Student: How can a binder grip the exposed strand edges of an Ig-like domain, where polar backbone groups lie beside greasy side chains? That is the problem posed by rat MAM domain-containing glycosylphosphatidylinositol anchor protein 2.

The target's sequence: PDPYHKDDNIQIGREVKISCQVEAVPSEELTFSWFKNGRPLRSSERMVITQTDPDVSPGTTNLDIIDLKFTDFGTYTCVASLKGGGISDISIDVNIS

The starting 82-residue minibinder: SLEKEAKDYIKEIADEYRSEGYSVLKQSATIEFDGNVWEPTFIKAEKDGKVIVPVLILYNGEEIKKLFPQKDGNRLSFDLPN

The predicted pose of the binder on its target:
Amino acid sequence: PDPYHKDDNIQIGREVKISCQVEAVPSEELTFSWFKNGRPLRSSERMVITQTDPDVSPGTTNLDIIDLKFTDFGTYTCVASLKGGGISDISIDVNIS
Amino acid sequence: SLEKEAKDYIKEIADEYRSEGYSVLKQSATIEFDGNVWEPTFIKAEKDGKVIVPVLILYNGEEIKKLFPQKDGNRLSFDLPN
Repeated sequence: PDPYHKDDNIQIGREVKISCQVEAVPSEELTFSWFKNGRPLRSSERMVITQTDPDVSPGTTNLDIIDLKFTDFGTYTCVASLKGGGISDISIDVNIS
Repeated sequence: SLEKEAKDYIKEIADEYRSEGYSVLKQSATIEFDGNVWEPTFIKAEKDGKVIVPVLILYNGEEIKKLFPQKDGNRLSFDLPN
């Protein structure tokens, strides 16, 4: 087989990184949830959910979509919740299509 | 810088809503794709069930797409360009 097929496939290896940050006063009471098309999203080989070191970027969660495929198209939602706050959950939708 | 001007604008809006008695959260995202970076910033201002969601978007740290601080919708939405 052709040894150069790896190079020809760079579009399949595309990566989408979504970082979501909330500036909230009681940062220790902040939690994040990720959703795809309204359903809870779990970390997997190609969908990596992490938290940034609070000393570097407090209140920051990350979703890395690795090796993007057509089945990854959809709406990704980052929901931030503050325990005991006087404000409803806030969310950001990122539409990939 | 345009980035500083954009962040100052967002702070000014948030402070205005706080002065009117709204509870305010600022949420932003950074989307990196294909060598490009978008940074949408959303403010949720809530008072007595009313919700206001202003939007500001930076592109590669420079372009400002200033959307009006608006009182519509329950969702903050960003479409990744193809």

Tutor: Every structure and outcome here comes from prediction, with no binding ever measured. The binder pairs backbones with two target strands: its residues 26 to 32 run along the target's Lys17 to Glu23, and its residues 76 to 80 along Asp93 to Asn95. Its side chains cover a hydrophobic strip that includes the target's Ile90, Ile92 and Val94.

Student: Each variant swaps binder residues in the best design so far, the incumbent. Is Lys44Arg/Leu80Phe harmful or helpful?

Tutor: Harmful, as predicted. Lys44 hydrogen-bonds to the backbone of the target's Ser88 and Asp89, whereas arginine only leans against Ile90. Phe80 keeps its backbone pairing but loses leucine's contact with the target's Ile96, and neighbouring hydrogen bonds disappear. Either swap could be responsible.

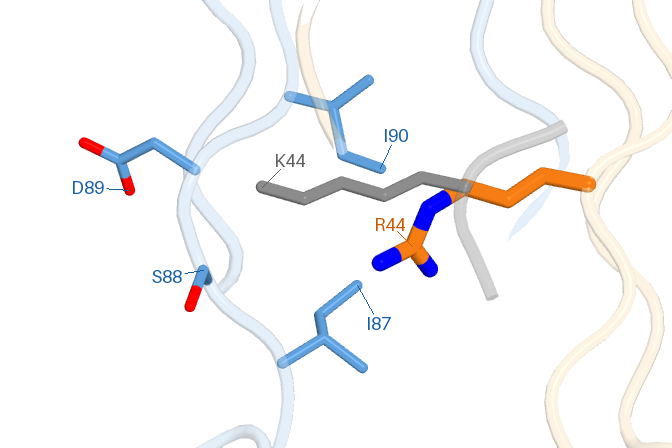
Lys44Arg near the target's Ser88, Asp89 and Ile90, with the old side chain gray, the new one orange and target residues blue. In every panel, a dashed line is a polar contact in that particular model; some don't hold up in repeat predictions, and the text doesn't count them.

Student: How does Lys44Gln/Arg75Met/Phe78Leu/Leu80Ala stack up against the incumbent?

Tutor: Far behind in predicted binding, with no dependable placement on the target. Methionine cannot form Arg75's salt bridge to the target's Asp93, and positions 78 and 80, both in the backbone pairing, get smaller side chains. Blame cannot be divided.

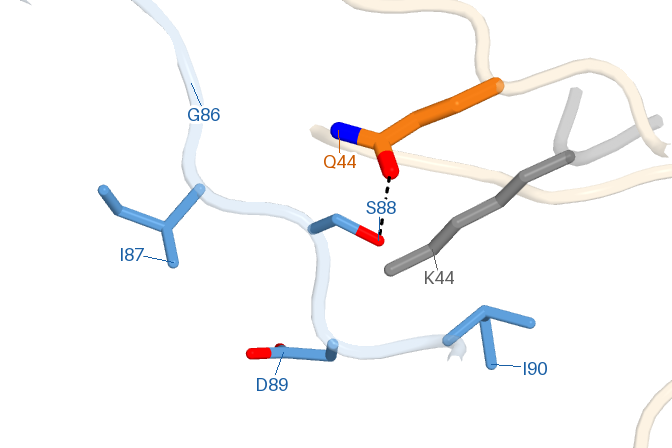
Lys44Gln beside the target's Gly86 to Ile90.

Student: Better, worse or a tie for Thr30Trp/Arg75His?

Tutor: Much worse, by prediction, and the docking becomes uncertain. Thr30 pairs with the target's Ser19 through its backbone. A bulky tryptophan might disturb that, but position 75 changes too.

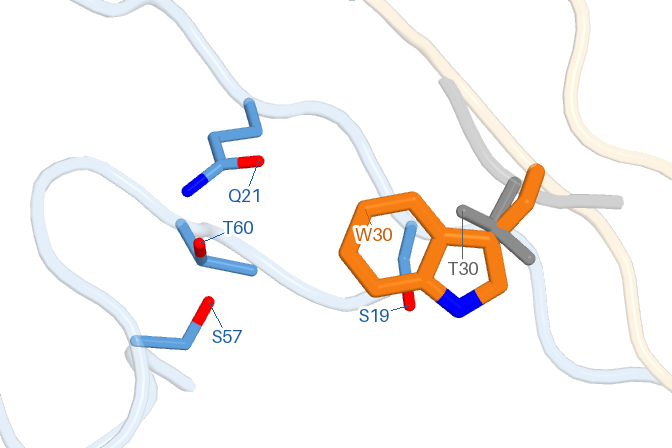
Thr30Trp with the target's Ser19, Gln21, Ser57 and Thr60.

Student: Does Ile31Val/Phe33Lys help or harm?

Tutor: Neither; it is predicted to be roughly neutral. Valine preserves isoleucine's contacts with the target's Ile18 and Val94. Lys33 still reaches the target's Val16 but gives up Arg14 and Leu68, a loss perhaps offset by a new hydrogen bond from the binder's Gln27.

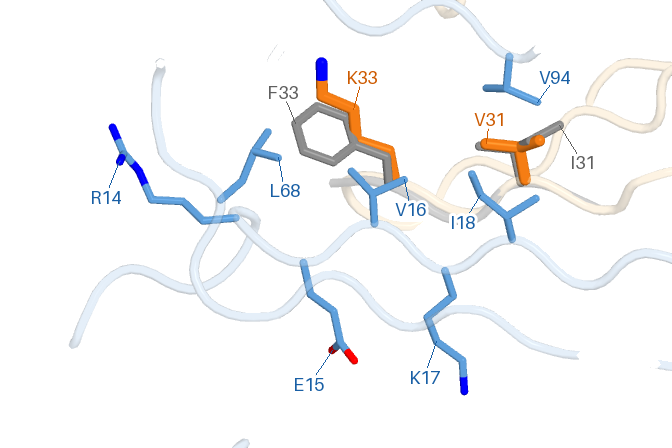
Ile31Val/Phe33Lys among the target's Arg14, Val16, Ile18, Leu68 and Val94.

Student: Where does Ala29His/Arg75Asp stand?

Tutor: Roughly level in the model. His29 keeps alanine's contact with the target's Ile92, adding Cys20 and a hydrogen bond to the Ser19 backbone. Asp75 replaces a salt bridge with like charge near the target's Asp93. Gain and loss may cancel; the bridge, at least, appears dispensable.

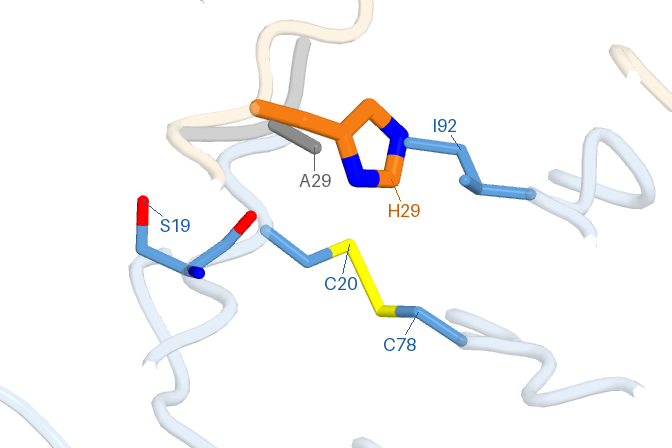
Ala29His near the target's Ser19, Cys20, Cys78 and Ile92.

Student: What tag does Arg75Tyr/Phe78Val get?

Tutor: Far worse, with no trustworthy complex predicted. Phe78 pairs with the backbone of the target's Asp93 and Asn95. Valine could do so too, so the ring may help support this strand, though tyrosine's part is unknown.

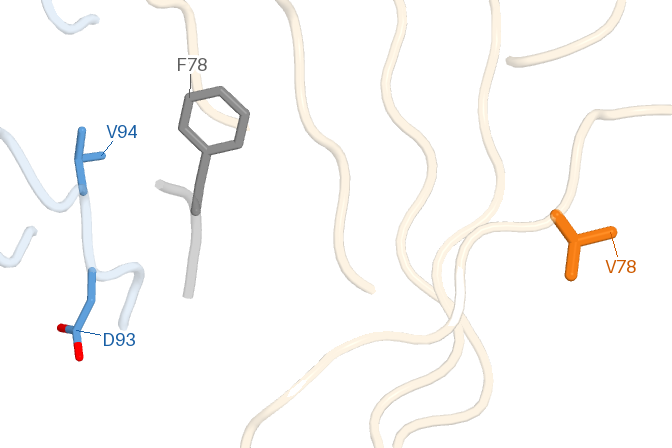
Phe78Val laid onto the earlier design's pose, beside the target's Asp93 and Val94.

Student: Is Lys26Thr/Ala29Gly helpful or harmful?

Tutor: Very harmful in the prediction, which finds no settled binding position. Threonine cannot make Lys26's salt bridge to the target's Glu23. Glycine removes the methyl group touching the target's Ile92 and may also loosen the strand.

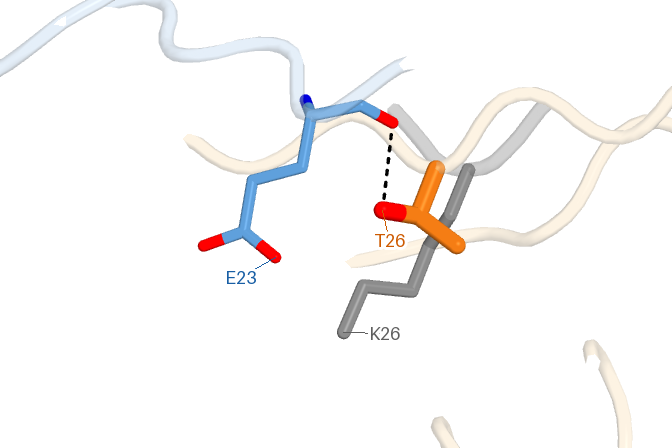
Lys26Thr beside the target's Glu23.

Student: How does Lys26Phe/Lys44Gln compare?

Tutor: It is computed to fall far behind, again without a reliable pose. Two positive charges go, one facing the target's Glu23 and one bonding to its Ser88 and Asp89 backbone. Both positions have featured in other collapses, but neither is tested alone.

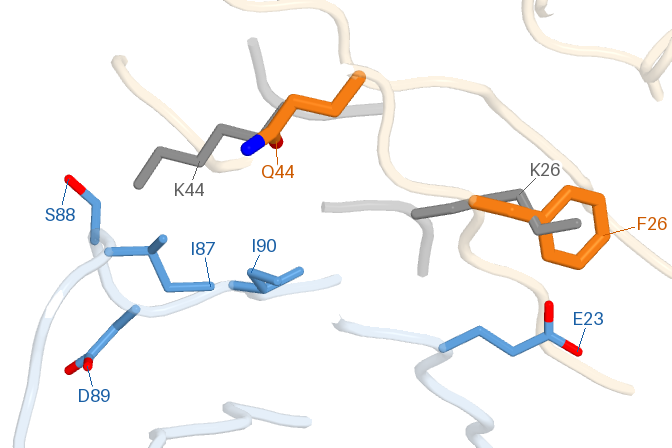
Lys26Phe/Lys44Gln with the target's Glu23 and Ile87 to Ile90.

Student: How would you tag Gln27His/Thr30Ile/Ile31Ala/Leu80Ala?

Tutor: Much worse as modelled, and the binder's placement is unclear. Gln27 nestles among the target's Cys20, Val22, Ile90 and Ile92, where a rigid ring may fit poorly. The alanines also trim side chains covering the target's Ile18, Val94 and Ile96.

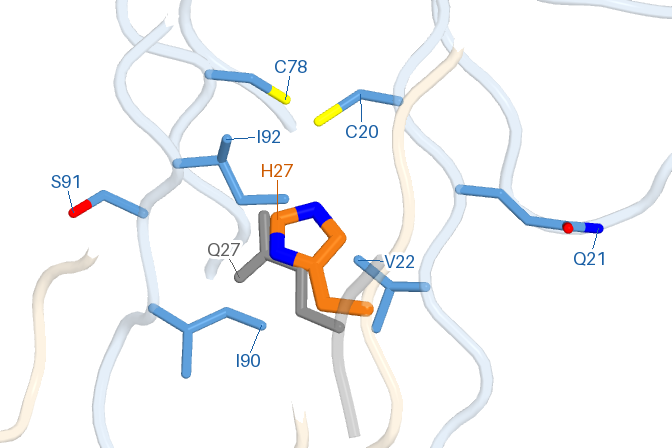
Gln27His amid the target's Cys20, Val22, Cys78, Ile90 and Ile92.

Student: Would Glu32Arg/Phe33Val harm the complex or help it?

Tutor: The prediction says harm. Arg32 retains the backbone pairing with the target's Lys17, but puts one positive residue opposite another. Val33 touches only the target's Val16, much as Lys33 does in a tied variant, which casts suspicion on the arginine.

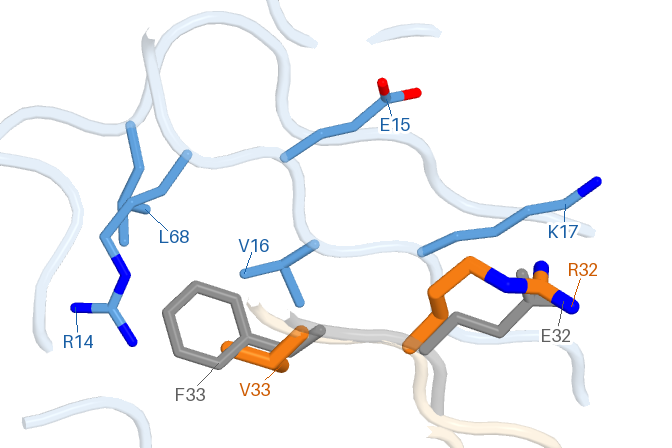
Glu32Arg/Phe33Val near the target's Arg14, Val16, Lys17 and Leu68.

Student: How does Thr30Ile/Lys44Arg stack up?

Tutor: Ahead in predicted binding, so it becomes the incumbent. The contacts don't explain why: Ile30 keeps the same pairing with the target's Ser19, and Arg44 again holds only Ile90. Isoleucine suits strands and might steady this one. Both swaps also occur in losing variants, so their company matters.

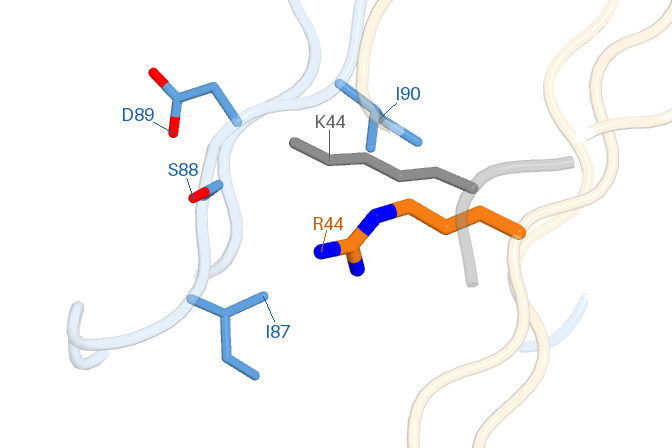
Lys44Arg alongside the target's Ile87 to Ile90.

Student: Better, worse or tie for Gln27Met/Arg75His?

Tutor: Better, as computed, and both swaps carry forward. Methionine gives up the hydrogen bonds that glutamine makes in the incumbent, but lies against the target's Val22, Cys78, Ile90 and Ile92, surroundings that plausibly suit a flexible, greasy chain. His75 trades the salt bridge for hydrogen bonds to the target's Ser91 and Asp93. Its presence here points toward tryptophan as the trouble in Thr30Trp/Arg75His.

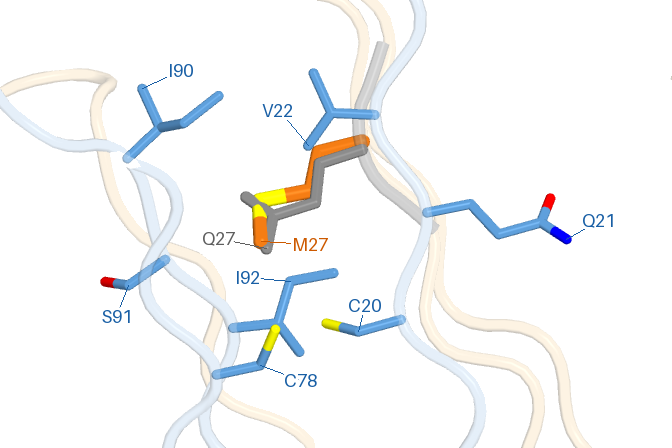
Gln27Met among the target's Val22, Cys78, Ile90 and Ile92.

Student: Is Leu56Met/Lys66Phe harmful or helpful?

Tutor: Neither, in the model, and the incumbent stays. These strand positions make no lasting contact with the target before or after, although the binder's Leu80 picks up the target's Val16.

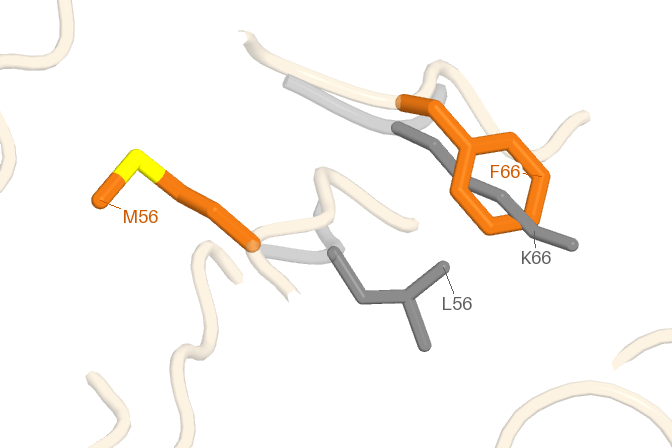
Leu56Met/Lys66Phe with the old binder laid onto the new pose, and no target residue close enough to draw.

Student: Where does Ala29Pro/Glu32Asn/Phe42Leu/Leu80Ile land?

Tutor: Far behind, by prediction. Pro29 still touches the target's Ile92, but proline lacks a backbone NH and tends to distort strands. Asn32 loses glutamate's side-chain contact with the target's Lys17. Leu42 shifts from the target's Ile92 to Ile90, and Ile80 from Ile96 to Val94. Any of these could contribute.

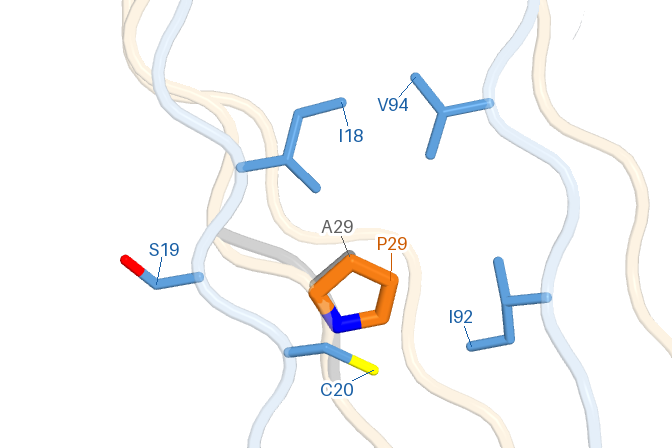
Ala29Pro near the target's Ile18, Cys20, Ile92 and Val94.

Student: Which tag fits Ala29Phe/Leu76Lys?

Tutor: Predicted much worse. Phe29 reaches the target's Cys20 and Cys78 as well as Ile92, but the binder's Met27 and Ile31 lose contacts, suggesting crowding. Lys76 keeps its backbone pairing yet no longer covers the target's Ile92. Since histidine is tolerated at 29, ring bulk may not be the whole story.

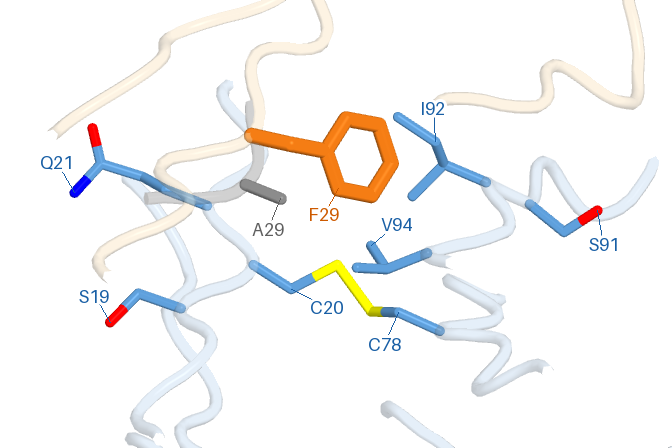
Ala29Phe with the target's Cys20, Cys78 and Ile92.

Student: Does Glu32Arg/Pro40Thr help or hurt?

Tutor: It is expected to hurt. Position 40 only grazes the target's Ile92 either way. Arg32 keeps the backbone bond to the target's Lys17 but loses glutamate's side-chain contact. Both variants with this arginine decline, consistent with charge repulsion.

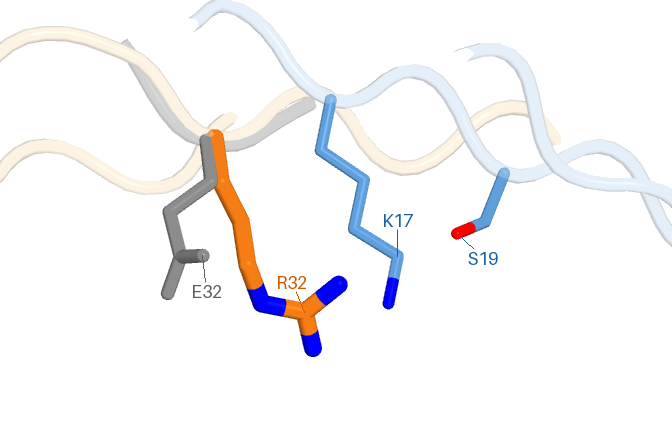
Glu32Arg beside the target's Lys17 and Ser19.

Student: How does Ala29Glu/Phe78Glu fare against the incumbent?

Tutor: Far behind in the prediction, with no credible docked arrangement. One carboxylate replaces a methyl against the target's Ile92, and another enters the strand paired with Asp93. Burying charge is probably costly, and the target's aspartate may add repulsion.

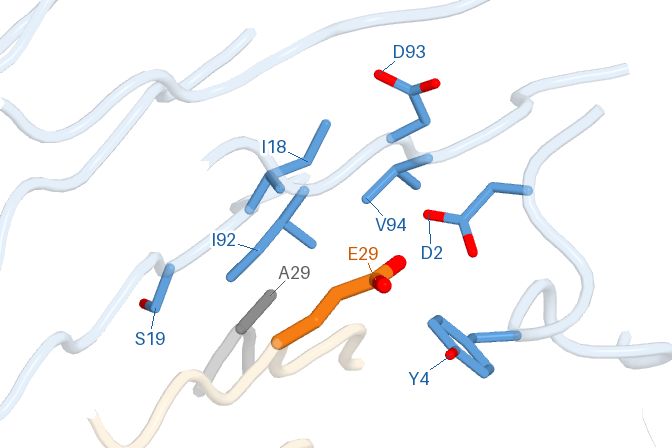
Ala29Glu near the target's Ile18, Ile92, Asp93 and Val94.

Student: Better, worse or tie for Ile10Leu/Val37Thr/Phe42Tyr/Lys66Phe?

Tutor: Better as modelled, making it the incumbent. Where Phe42 meets only the target's Ile92, tyrosine also contacts Ile90 and Ser91 and hydrogen-bonds to the Ser91 backbone. Meanwhile, the binder's Asn74 and His75 lose their bonds to that serine. The remaining swaps make no persistent target contact, so tyrosine is the likeliest contributor, though it is not isolated.

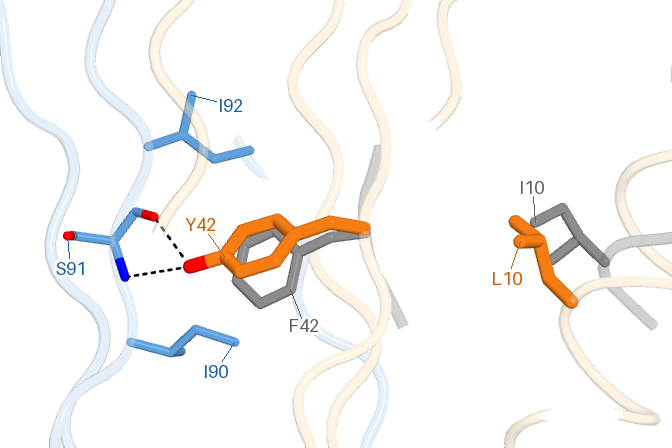
Ile10Leu/Phe42Tyr with the target's Ile90, Ser91 and Ile92.

Student: Which design comes out best overall?

Tutor: That one, with a confidently modelled interface and predicted binding far better than the start. It carries Ile10Leu/Gln27Met/Thr30Ile/Val37Thr/Phe42Tyr/Lys44Arg/Lys66Phe/Arg75His.

Its sequence: SLEKEAKDYLKEIADEYRSEGYSVLKMSAIIEFDGNTWEPTYIRAEKDGKVIVPVLILYNGEEIKFLFPQKDGNHLSFDLPN

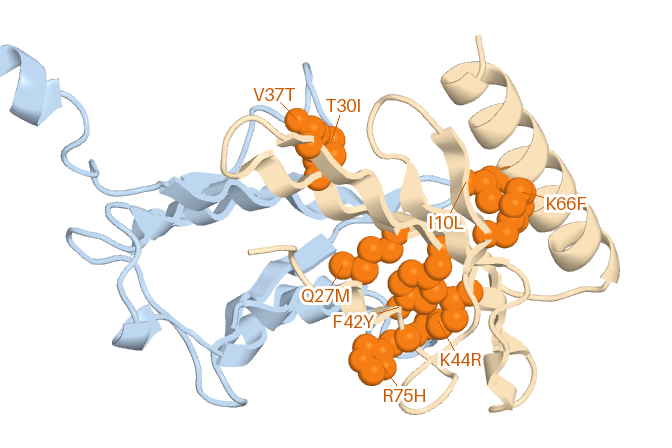
The whole final complex, with the target pale blue, the binder pale orange and side chains that differ from the start as orange spheres.

Student: So what does this target want from a binder?

Tutor: The predictions favor two well-paired strands, at binder positions 26 to 32 and 76 to 80, with hydrophobic cover over the target's Ile90, Ile92 and Val94. On the binder, that means methionine at 27, alanine at 29, isoleucine or valine at 31, and Leu76, Phe78 and Leu80 retained. Isoleucine at 30 suits the pairing, while tyrosine at 42 offers both a ring and a hydrogen bond.

Around the rim, they favor Lys26 facing the target's Glu23 and Glu32 facing its Lys17. Binder position 44 does best with a long basic side chain; in the final model, its arginine bonds to the target's Ser88 and Asp89 backbone. Histidine serves at 75 without a salt bridge, and 33 shows some tolerance.

They disfavor arginine at binder position 32, tryptophan at 30, glutamine at 44, and glycine, proline, phenylalanine or glutamate at 29, along with shrinking or charging the hydrophobic residues of the 76 to 80 stretch. Because the swaps come in groups, each preference remains an inference.